Mutating an antibody Fv against a CbtA family toxin

The binder covers a surface of short helices and connecting loops, mixing charged, polar and hydrophobic side chains, on a CbtA family toxin from an Enterobacteriaceae toxin-antitoxin system. Nothing is measured in a lab: structures are predicted, and outcomes are judged by a computed interface score.

Target: MKKQPVSPNRTLSCCLSPADVWHTLLAYLLEKHYGLTLSDTPFSGKGAIQAYIDAGISLTEALNSIVEKYDLVRTDQGNV

Starting Fv: VH: QVQLKQSDAELVKPGASVKISCKASGYTSTTQIIHWVKQKPEQGLDWIGYIIISNSKIKYNEKFKDKVTLTADKSSSTASMHLNSLTSEDSAVYFCKRLYNDVIYWGQGTTLTVSS VL: DILMTQSHKFMSTSVGDRVSITCKASQDVYNGLAWYQQKPGRSPKVLIYSASSRHTGVPDRFTGSGSGTDFTLTISNVQSEDLTDYFCQQLYSTPETFGVGTKLELK

The two are predicted to dock like this:
Amino acid sequence: MKKQPVSPNRTLSCCLSPADVWHTLLAYLLEKHYGLTLSDTPFSGKGAIQAYIDAGISLTEALNSIVEKYDLVRTDQGNV
Amino acid sequence: QVQLKQSDAELVKPGASVKISCKASGYTSTTQIIHWVKQKPEQGLDWIGYIIISNSKIKYNEKFKDKVTLTADKSSSTASMHLNSLTSEDSAVYFCKRLYNDVIYWGQGTTLTVSS
Amino acid sequence: DILMTQSHKFMSTSVGDRVSITCKASQDVYNGLAWYQQKPGRSPKVLIYSASSRHTGVPDRFTGSGSGTDFTLTISNVQSEDLTDYFCQQLYSTPETFGVGTKLELK
């Protein structure tokens, strides 16, 4: 007999999907390090993000694909 | 609502230069990546390149690198494409386009006619 | 450069029929594909973005499917106004290449 999943003991209003987490992180990293608004990239929609997740692409690989597509250079501290 | 309004059609002589503009409106407070596309009659579309209005970062398709110069004016949210040393092969409709929030927006197109 | 191949430059159909237009990418573009309709003298009209998402105001007889390298635009119940040109475009990498187009004609 398979055990039933344990239900949360309360409703969590902050339960984000993987695509929601990626959207938040990509938006933050692109703006902070490259000055690029996520809304102007192919990852602005969560459907595009989910397709990458489903293909087994890591968040780092997704970020790097955007950086490579637009030849971005970091704008924050560090090597330029 | 995002809109891209392009400058009017141009009729120019061979050897001249021309500037085609694309003014963006709607959601202009973000980075704006403006792509340019060339279409000759009865032919496919060729991607020319892009410019990011907020920082003027540019990438060209190698086949247009010596023909085209892209510029941007952040204060007016306007991208411009400069075509030099015009020949009849440059006669085409030129479009700007932008991706925003998963939606692709196209300008109305600017017809360039190079004629003696 | 990622080559986008539309295998048929012309396709014949009848009003009311179902037709499928294909587009194949030379490399994985995931769901970074759009379908356009273009009438003579007009700018491209976006039908499908992200491979399968219908653009606002596009009739539900237009359906996009596929991912990776093989993509299909299906038009069910073809209308006379649908007899025009259709292009795919990959938006995954630069240069953002286009298929050469498929002209849908009356049989």
């Amino acid at each position: 007999m398979k055990k039933q999943p344990v239900s949360p003991n309360r409703t969590l209003s902050c339960c984000l999907s993987p695509a929601d987490v990626w959207h938040t992180l990509l938006a933050y990293l692109l703006e902070k390090h490259y000055g690029l608004t996520l809304s102007d990239t192919p990852f602005s929609g969560k459907g595009a993000i989910q397709a990458y997740i489903d293909a087994g692409i890591s968040l780092t690989e997704a970020l790097n694909s955007i950086v490579e597509k637009y030849d971005l250079v970091r704008t924050d501290q560090g090597n330029v | 609502q995002v809109q891209l309004k392009q400058s009017d059609a141009e009729l120019v002589k061979p050897g001249a230069s021309v500037k085609i503009s694309c003014k963006a409106s709607g959601y202009t407070s973000t980075t704006q990546i403006i792509h340019w596309v060339k279409q000759k009659p009865e032919q496919g579309l060729d991607w020319i390149g892009y410019i990011i209005i907020s920082n003027s970062k540019i990438k060209y398709n190698e086949k247009f690198k010596d023909k085209v110069t892209l510029t941007a004016d952040k204060s007016s949210s306007t991208a411009s494409m400069h075509l030099n040393s015009l020949t009849s092969e440059d006669s085409a409709v030129y479009f700007c386009k932008r991706l925003y929030n998963d939606v692709i927006y196209w300008g109305q197109g600017t017809t360039l006619t190079v004629s003696s | 450069d990622i080559l986008m191949t539309q295998s048929h430059k012309f396709m014949s159909t009848s009003v009311g029929d179902r037709v499928s237009i294909t587009c194949k990418a030379s490399q994985d573009v995931y769901n970074g594909l759009a379908w356009y309709q273009q009438k003579p003298g007009r700018s491209p009209k976006v039908l499908i973005y992200s491979a399968s998402s219908r653009h606002t105001g596009v009739p539900d007889r237009f359906t996009g499917s596929g991912s990776g390298t093989d993509f299909t635009l299906t038009i069910s119940n073809v209308q006379s106004e649908d007899l025009t040109d259709y292009f795919c475009q990959q938006l995954y990498s630069t240069p953002e290449t286009f298929g050469v187009g498929t002209k849908l004609e009356l049989k």

HC and LC mark the binder's heavy and light chains, each numbered sequentially; unmarked residues are the target's. Each trial mutates the template, the best design so far.

1. Problem: What do HC Y50K, HC L99H and LC Y30W do together? Solution: The calculation strongly disfavors them. In the template, HC Tyr50 lies against Tyr70, HC Leu99 against Thr41 and Pro42, and LC Tyr30 against Tyr52, Ala55 and Ile57. The variant cannot be reliably placed, and no one mutation can be blamed.

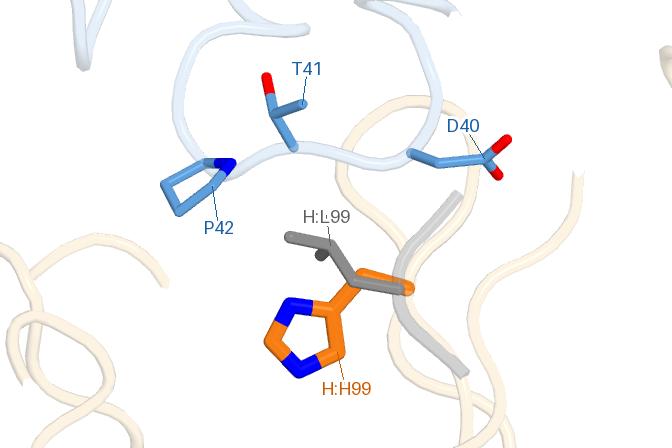
HC L99H overlaid on the template's pose near Asp40, Thr41 and Pro42, with the old side chain gray, the new orange and the target blue. Here and below, any dashes link polar atoms that lie close in one sampled model; the discussion ignores those that don't recur across predictions.

2. Problem: How do HC T30A and LC N31I fare? Solution: They are predicted to improve binding and enter the template. HC Ala30 gives up threonine's contacts with Thr37 and Asp40. LC Ile31 trades a hydrogen bond to the Gly47 backbone for packing against Tyr52, alongside Ala51. A hydrophobic side chain plausibly suits this helix face, though neither mutation is isolated.

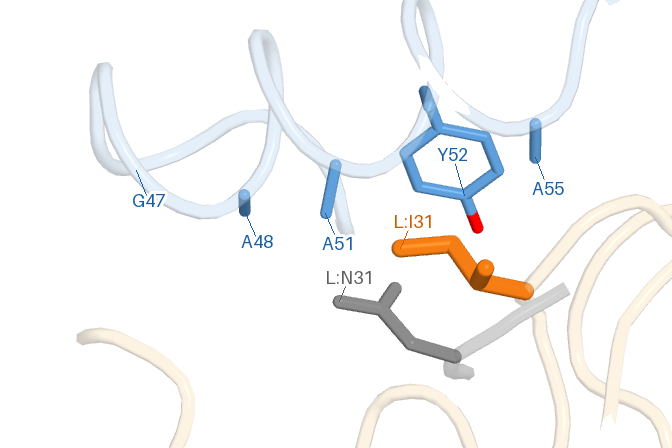
LC N31I beside Gly47, Ala51 and Tyr52.

3. Problem: What does HC L99Y do in CDR-H3? Solution: It is superior by the score and is kept. Like leucine, the ring rests on Thr41 and Pro42, and aromatic rings often stack well on proline. Shifts elsewhere may contribute: HC Ser29 gains a hydrogen bond to Asp40, and LC Ile31 reaches Gly47 and Ala48.

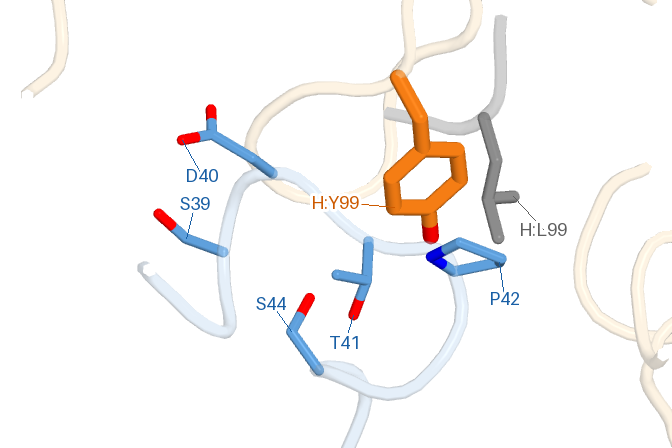
HC L99Y beside Thr41 and Pro42.

4. Problem: What follows from HC S29R, HC I33F and LC Y92M? Solution: The set is predicted to impair binding. HC Arg29 loses serine's bond to Asp40, HC Phe33 keeps Tyr70 but exchanges Asp40 for Leu36, and LC Met92 holds Phe43 but loses Tyr52. Any of these could be responsible.

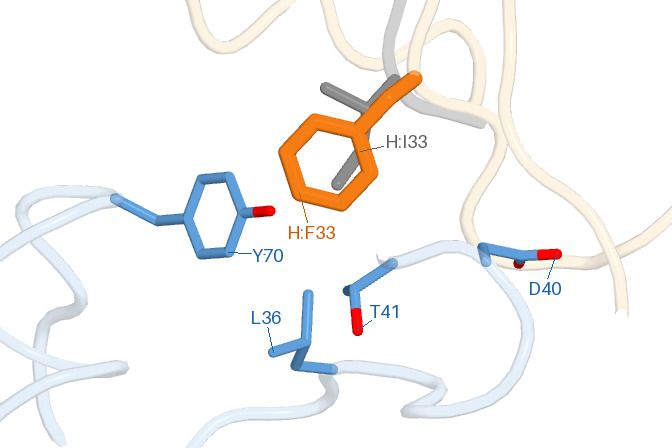
HC I33F beside Leu36, Asp40 and Tyr70.

5. Problem: How does HC Y100N with LC Y30R compare? Solution: The pair is inferior by the score. HC Asn100 only grazes Ser39, where tyrosine packed, and LC Arg30 keeps Ile57 but leaves Tyr52 and Ala55. Losing the two broad rings may leave the surface less well covered.

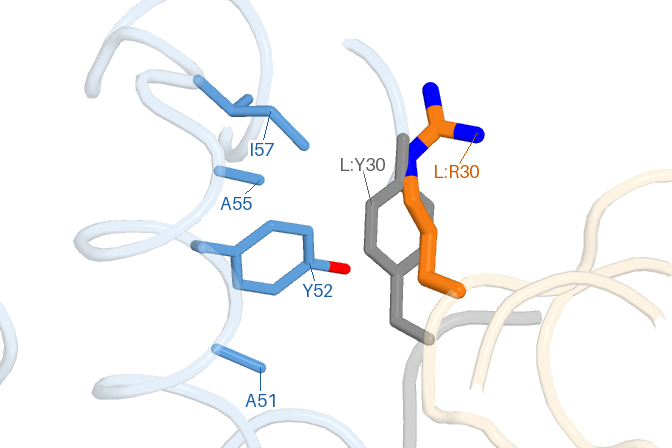
LC Y30R beside Tyr52, Ala55 and Ile57.

6. Problem: What does HC I33V do in CDR-H1? Solution: The calculation disfavors it. Isoleucine fits against Asp40 and Tyr70, whereas valine, one carbon smaller, merely brushes them. The extra reach probably matters.

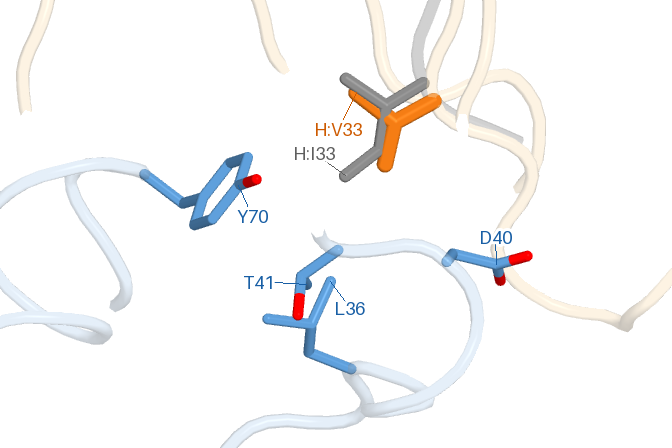
HC I33V beside Asp40 and Tyr70.

7. Problem: What if HC I33V comes with HC A30S and HC N101Y? Solution: This variant is inferior by the score. HC Ser30 gains hydrogen bonds to Glu31 and Thr37, HC Tyr101 keeps the backbone bond to Ser39 and adds one to Ser44, and HC Val33 here packs against Asp40 and Tyr70. These contacts do not explain the decline.

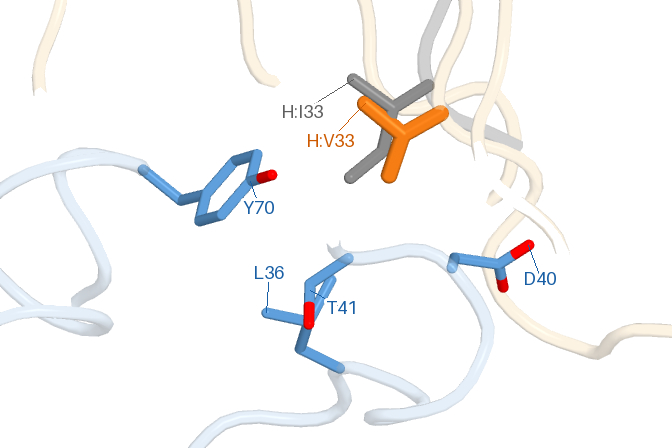
HC I33V beside Asp40 and Tyr70.

8. Problem: What is the effect of LC E96G in CDR-L3? Solution: It is predicted to impair binding severely. Glutamate forms a salt bridge with Lys69; with glycine, no dependable pose emerges. The charge pair may anchor the interface, although glycine could also loosen the loop.

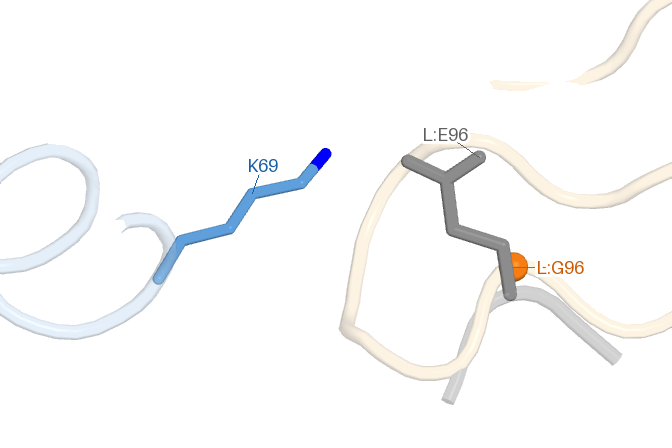
LC E96G beside Lys69.

9. Problem: How do HC I33R, HC Y50D and HC Y99F fare? Solution: They are far inferior by the score. With no trustworthy pose, the cause is uncertain. Putting charges in place of HC Ile33 and HC Tyr50, both against the Tyr70 ring, seems likelier to hurt than removing the HC Tyr99 hydroxyl.

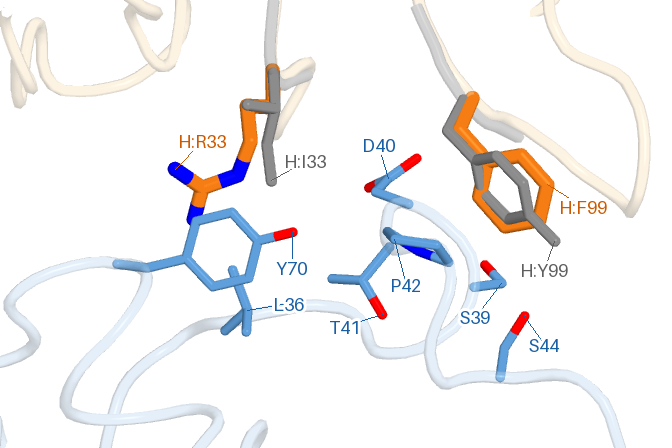
HC Y99F and HC I33R overlaid on the template's pose near Asp40, Pro42 and Tyr70.

10. Problem: What does HC Y50F do in CDR-H2? Solution: The calculation favors it, and it joins the template. Phenylalanine still packs against Tyr70 but lacks tyrosine's hydrogen bonds to the Lys69 and Tyr70 backbone. HC Lys59 now bonds to the Lys69 backbone instead. Nonpolar packing appears to be what HC position 50 needs.

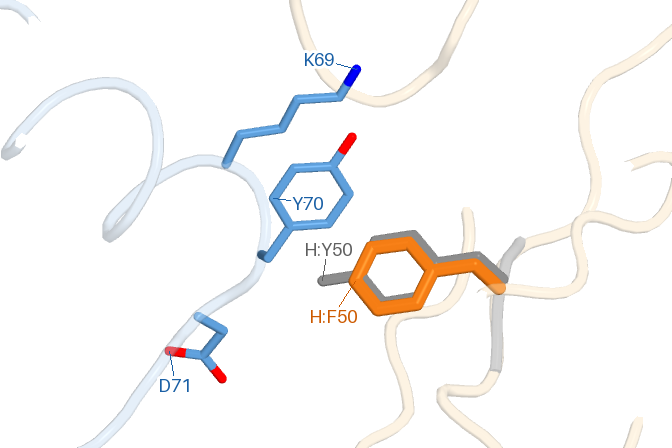
HC Y50F beside Lys69 and Tyr70.

11. Problem: How does HC I52N, in the same loop, compare? Solution: It is predicted to impair binding. Isoleucine only skims Leu72, and asparagine makes no lasting contact. Yet HC Thr31 loses Leu36 and a bond to the Thr37 backbone, and HC Ile33 loses Asp40, suggesting that HC Ile52 braces CDR-H1.

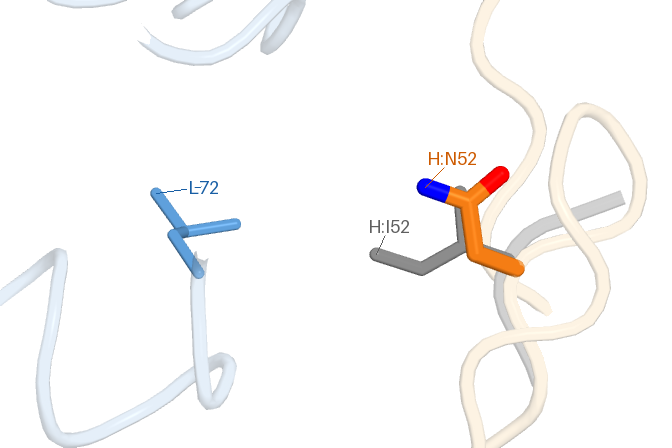
HC I52N beside Leu72.

12. Problem: What if HC T31S accompanies HC I52N? Solution: The pair is disfavored by the calculation. HC Ser31 hydrogen-bonds to Thr37 and Asp40 but lacks threonine's contacts with Gly35 and Leu36. HC Ile33 again loses Asp40, consistent with a supporting role for HC Ile52.

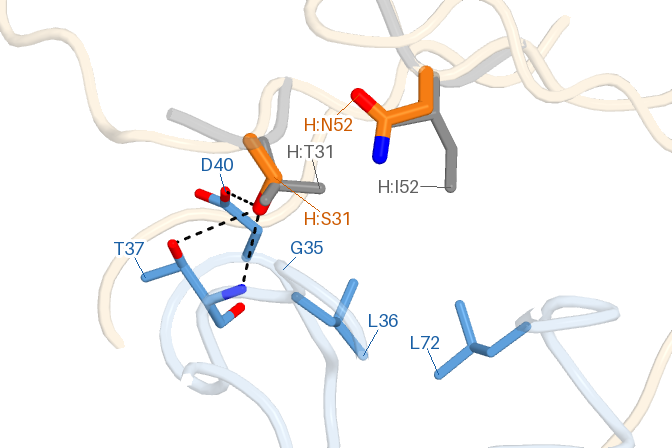
HC T31S and HC I52N near Leu36, Thr37, Asp40 and Leu72.

13. Problem: What does LC E96N do? Solution: It is inferior by the score. The neutral, shorter side chain loses the salt bridge, and LC Leu91 and LC Thr94 also let go of Lys69. With trial 8, this suggests that glutamate's charge and reach both suit this lysine.

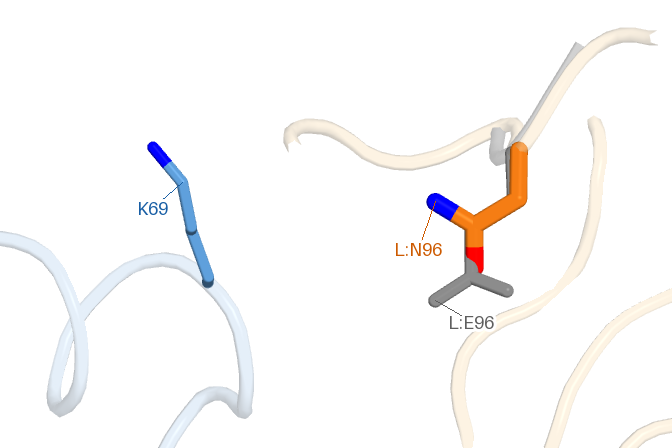
LC E96N beside Lys69.

14. Problem: What follows from HC T31S, HC I104S and LC Y30R? Solution: The score is about level, and the template stays. HC Ser31 keeps Leu36 and Thr37 and adds Asp40, HC position 104 stays clear of the target, and LC Arg30 only grazes tyrosine's former partners. New HC Asp102 contacts with Pro42, Phe43 and Ser44 may offset losses, including HC Lys57's salt bridge to Asp71.

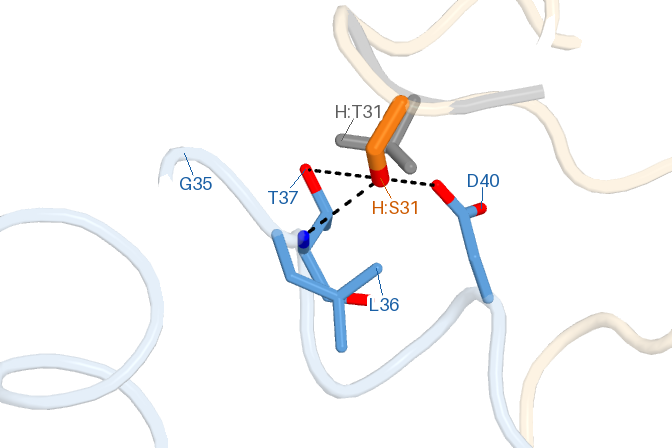
HC T31S beside Leu36, Thr37 and Asp40.

15. Problem: How do HC Q32N, HC F50L and LC G32I fare? Solution: They are predicted to improve binding, and all three are kept. HC Asn32, like glutamine, hardly meets Asp40, and HC Leu50 preserves the packing against Tyr70. LC Ile32 covers Pro42 and Phe43, where glycine made no lasting contact. That hydrophobic fit is a plausible cause, but is not tested alone.

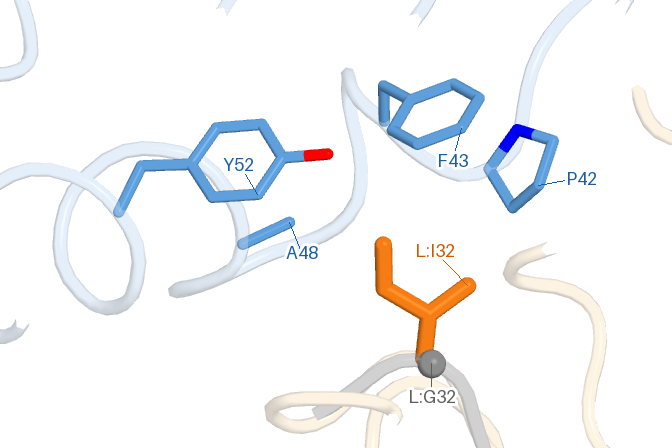
LC G32I beside Pro42 and Phe43.

16. Problem: What does HC Y99W do? Solution: The calculation is essentially indifferent, so tyrosine stays. The larger ring keeps Thr41 and Pro42, reaches Asp40 and Gly45, and hydrogen-bonds to the Thr41 backbone. Tyrosine may already supply the packing that matters.

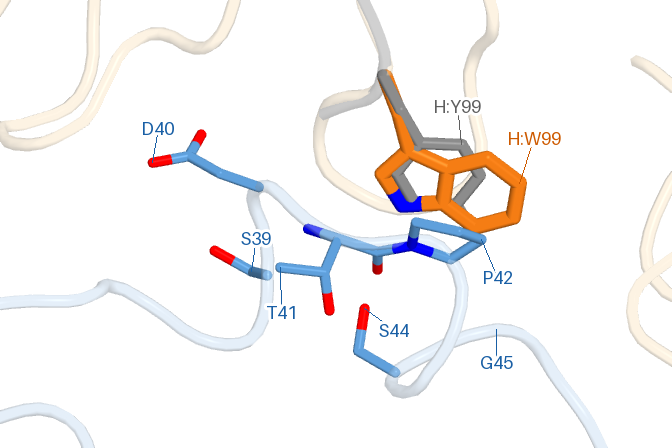
HC Y99W beside Asp40, Thr41, Pro42 and Gly45.

17. Problem: How does LC Y30H compare in CDR-L1? Solution: Predicted binding is about unchanged, and the template stands. The smaller ring keeps Tyr52 but gives up Ala55 and Ile57, suggesting that those two contacts are dispensable.

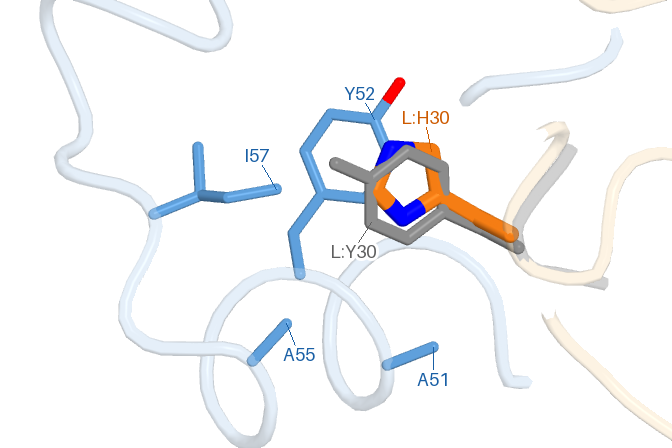
LC Y30H beside Tyr52, Ala55 and Ile57.

18. Problem: What do HC S29I and HC D102E do together? Solution: They are roughly equivalent to the template by the score and are not kept. HC Ile29 loses the hydrogen bond to Asp40, while HC Glu102 bonds to the Lys46 backbone, which aspartate only brushed. The changes may cancel, or both may matter little.

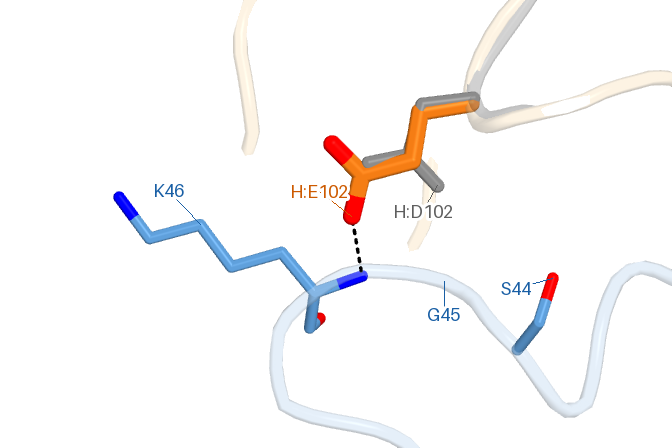
HC D102E beside Ser44, Gly45 and Lys46.

The best design comes from trial 15 and is far superior to the start by the score, with a confidently predicted interface. It carries HC T30A, Q32N, Y50L and L99Y, and LC N31I and G32I.

Final Fv: VH: QVQLKQSDAELVKPGASVKISCKASGYTSATNIIHWVKQKPEQGLDWIGLIIISNSKIKYNEKFKDKVTLTADKSSSTASMHLNSLTSEDSAVYFCKRYYNDVIYWGQGTTLTVSS VL: DILMTQSHKFMSTSVGDRVSITCKASQDVYIILAWYQQKPGRSPKVLIYSASSRHTGVPDRFTGSGSGTDFTLTISNVQSEDLTDYFCQQLYSTPETFGVGTKLELK

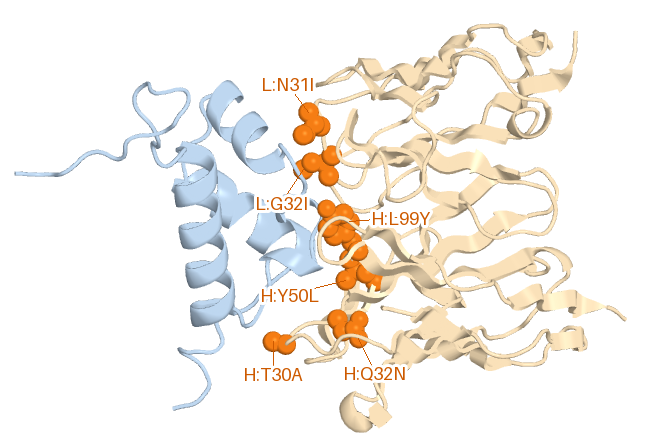
The final complex, with the target pale blue, the binder pale orange and side chains that differ from the start as orange spheres.

For this target, the predictions favor glutamate at LC 96 opposite Lys69, and tyrosine or tryptophan at HC 99 over Thr41 and Pro42. Around Tyr70 they favor nonpolar side chains: isoleucine at HC 33, phenylalanine or leucine at HC 50, and a supporting isoleucine at HC 52. Isoleucines at LC 31 and 32 appear to suit Ala48, Ala51, Pro42 and Phe43, though each arrives with other mutations. Salt bridges from HC Arg98 to Asp40 and HC Lys59 to Asp71 also appear in the final model but are untested. LC 30 is more tolerant.

The predictions argue against removing the acid at LC 96, shortening HC 33, making HC 52 polar and, less certainly, placing charges against Tyr70. Extra hydrogen bonds alone are no guarantee of better predicted binding.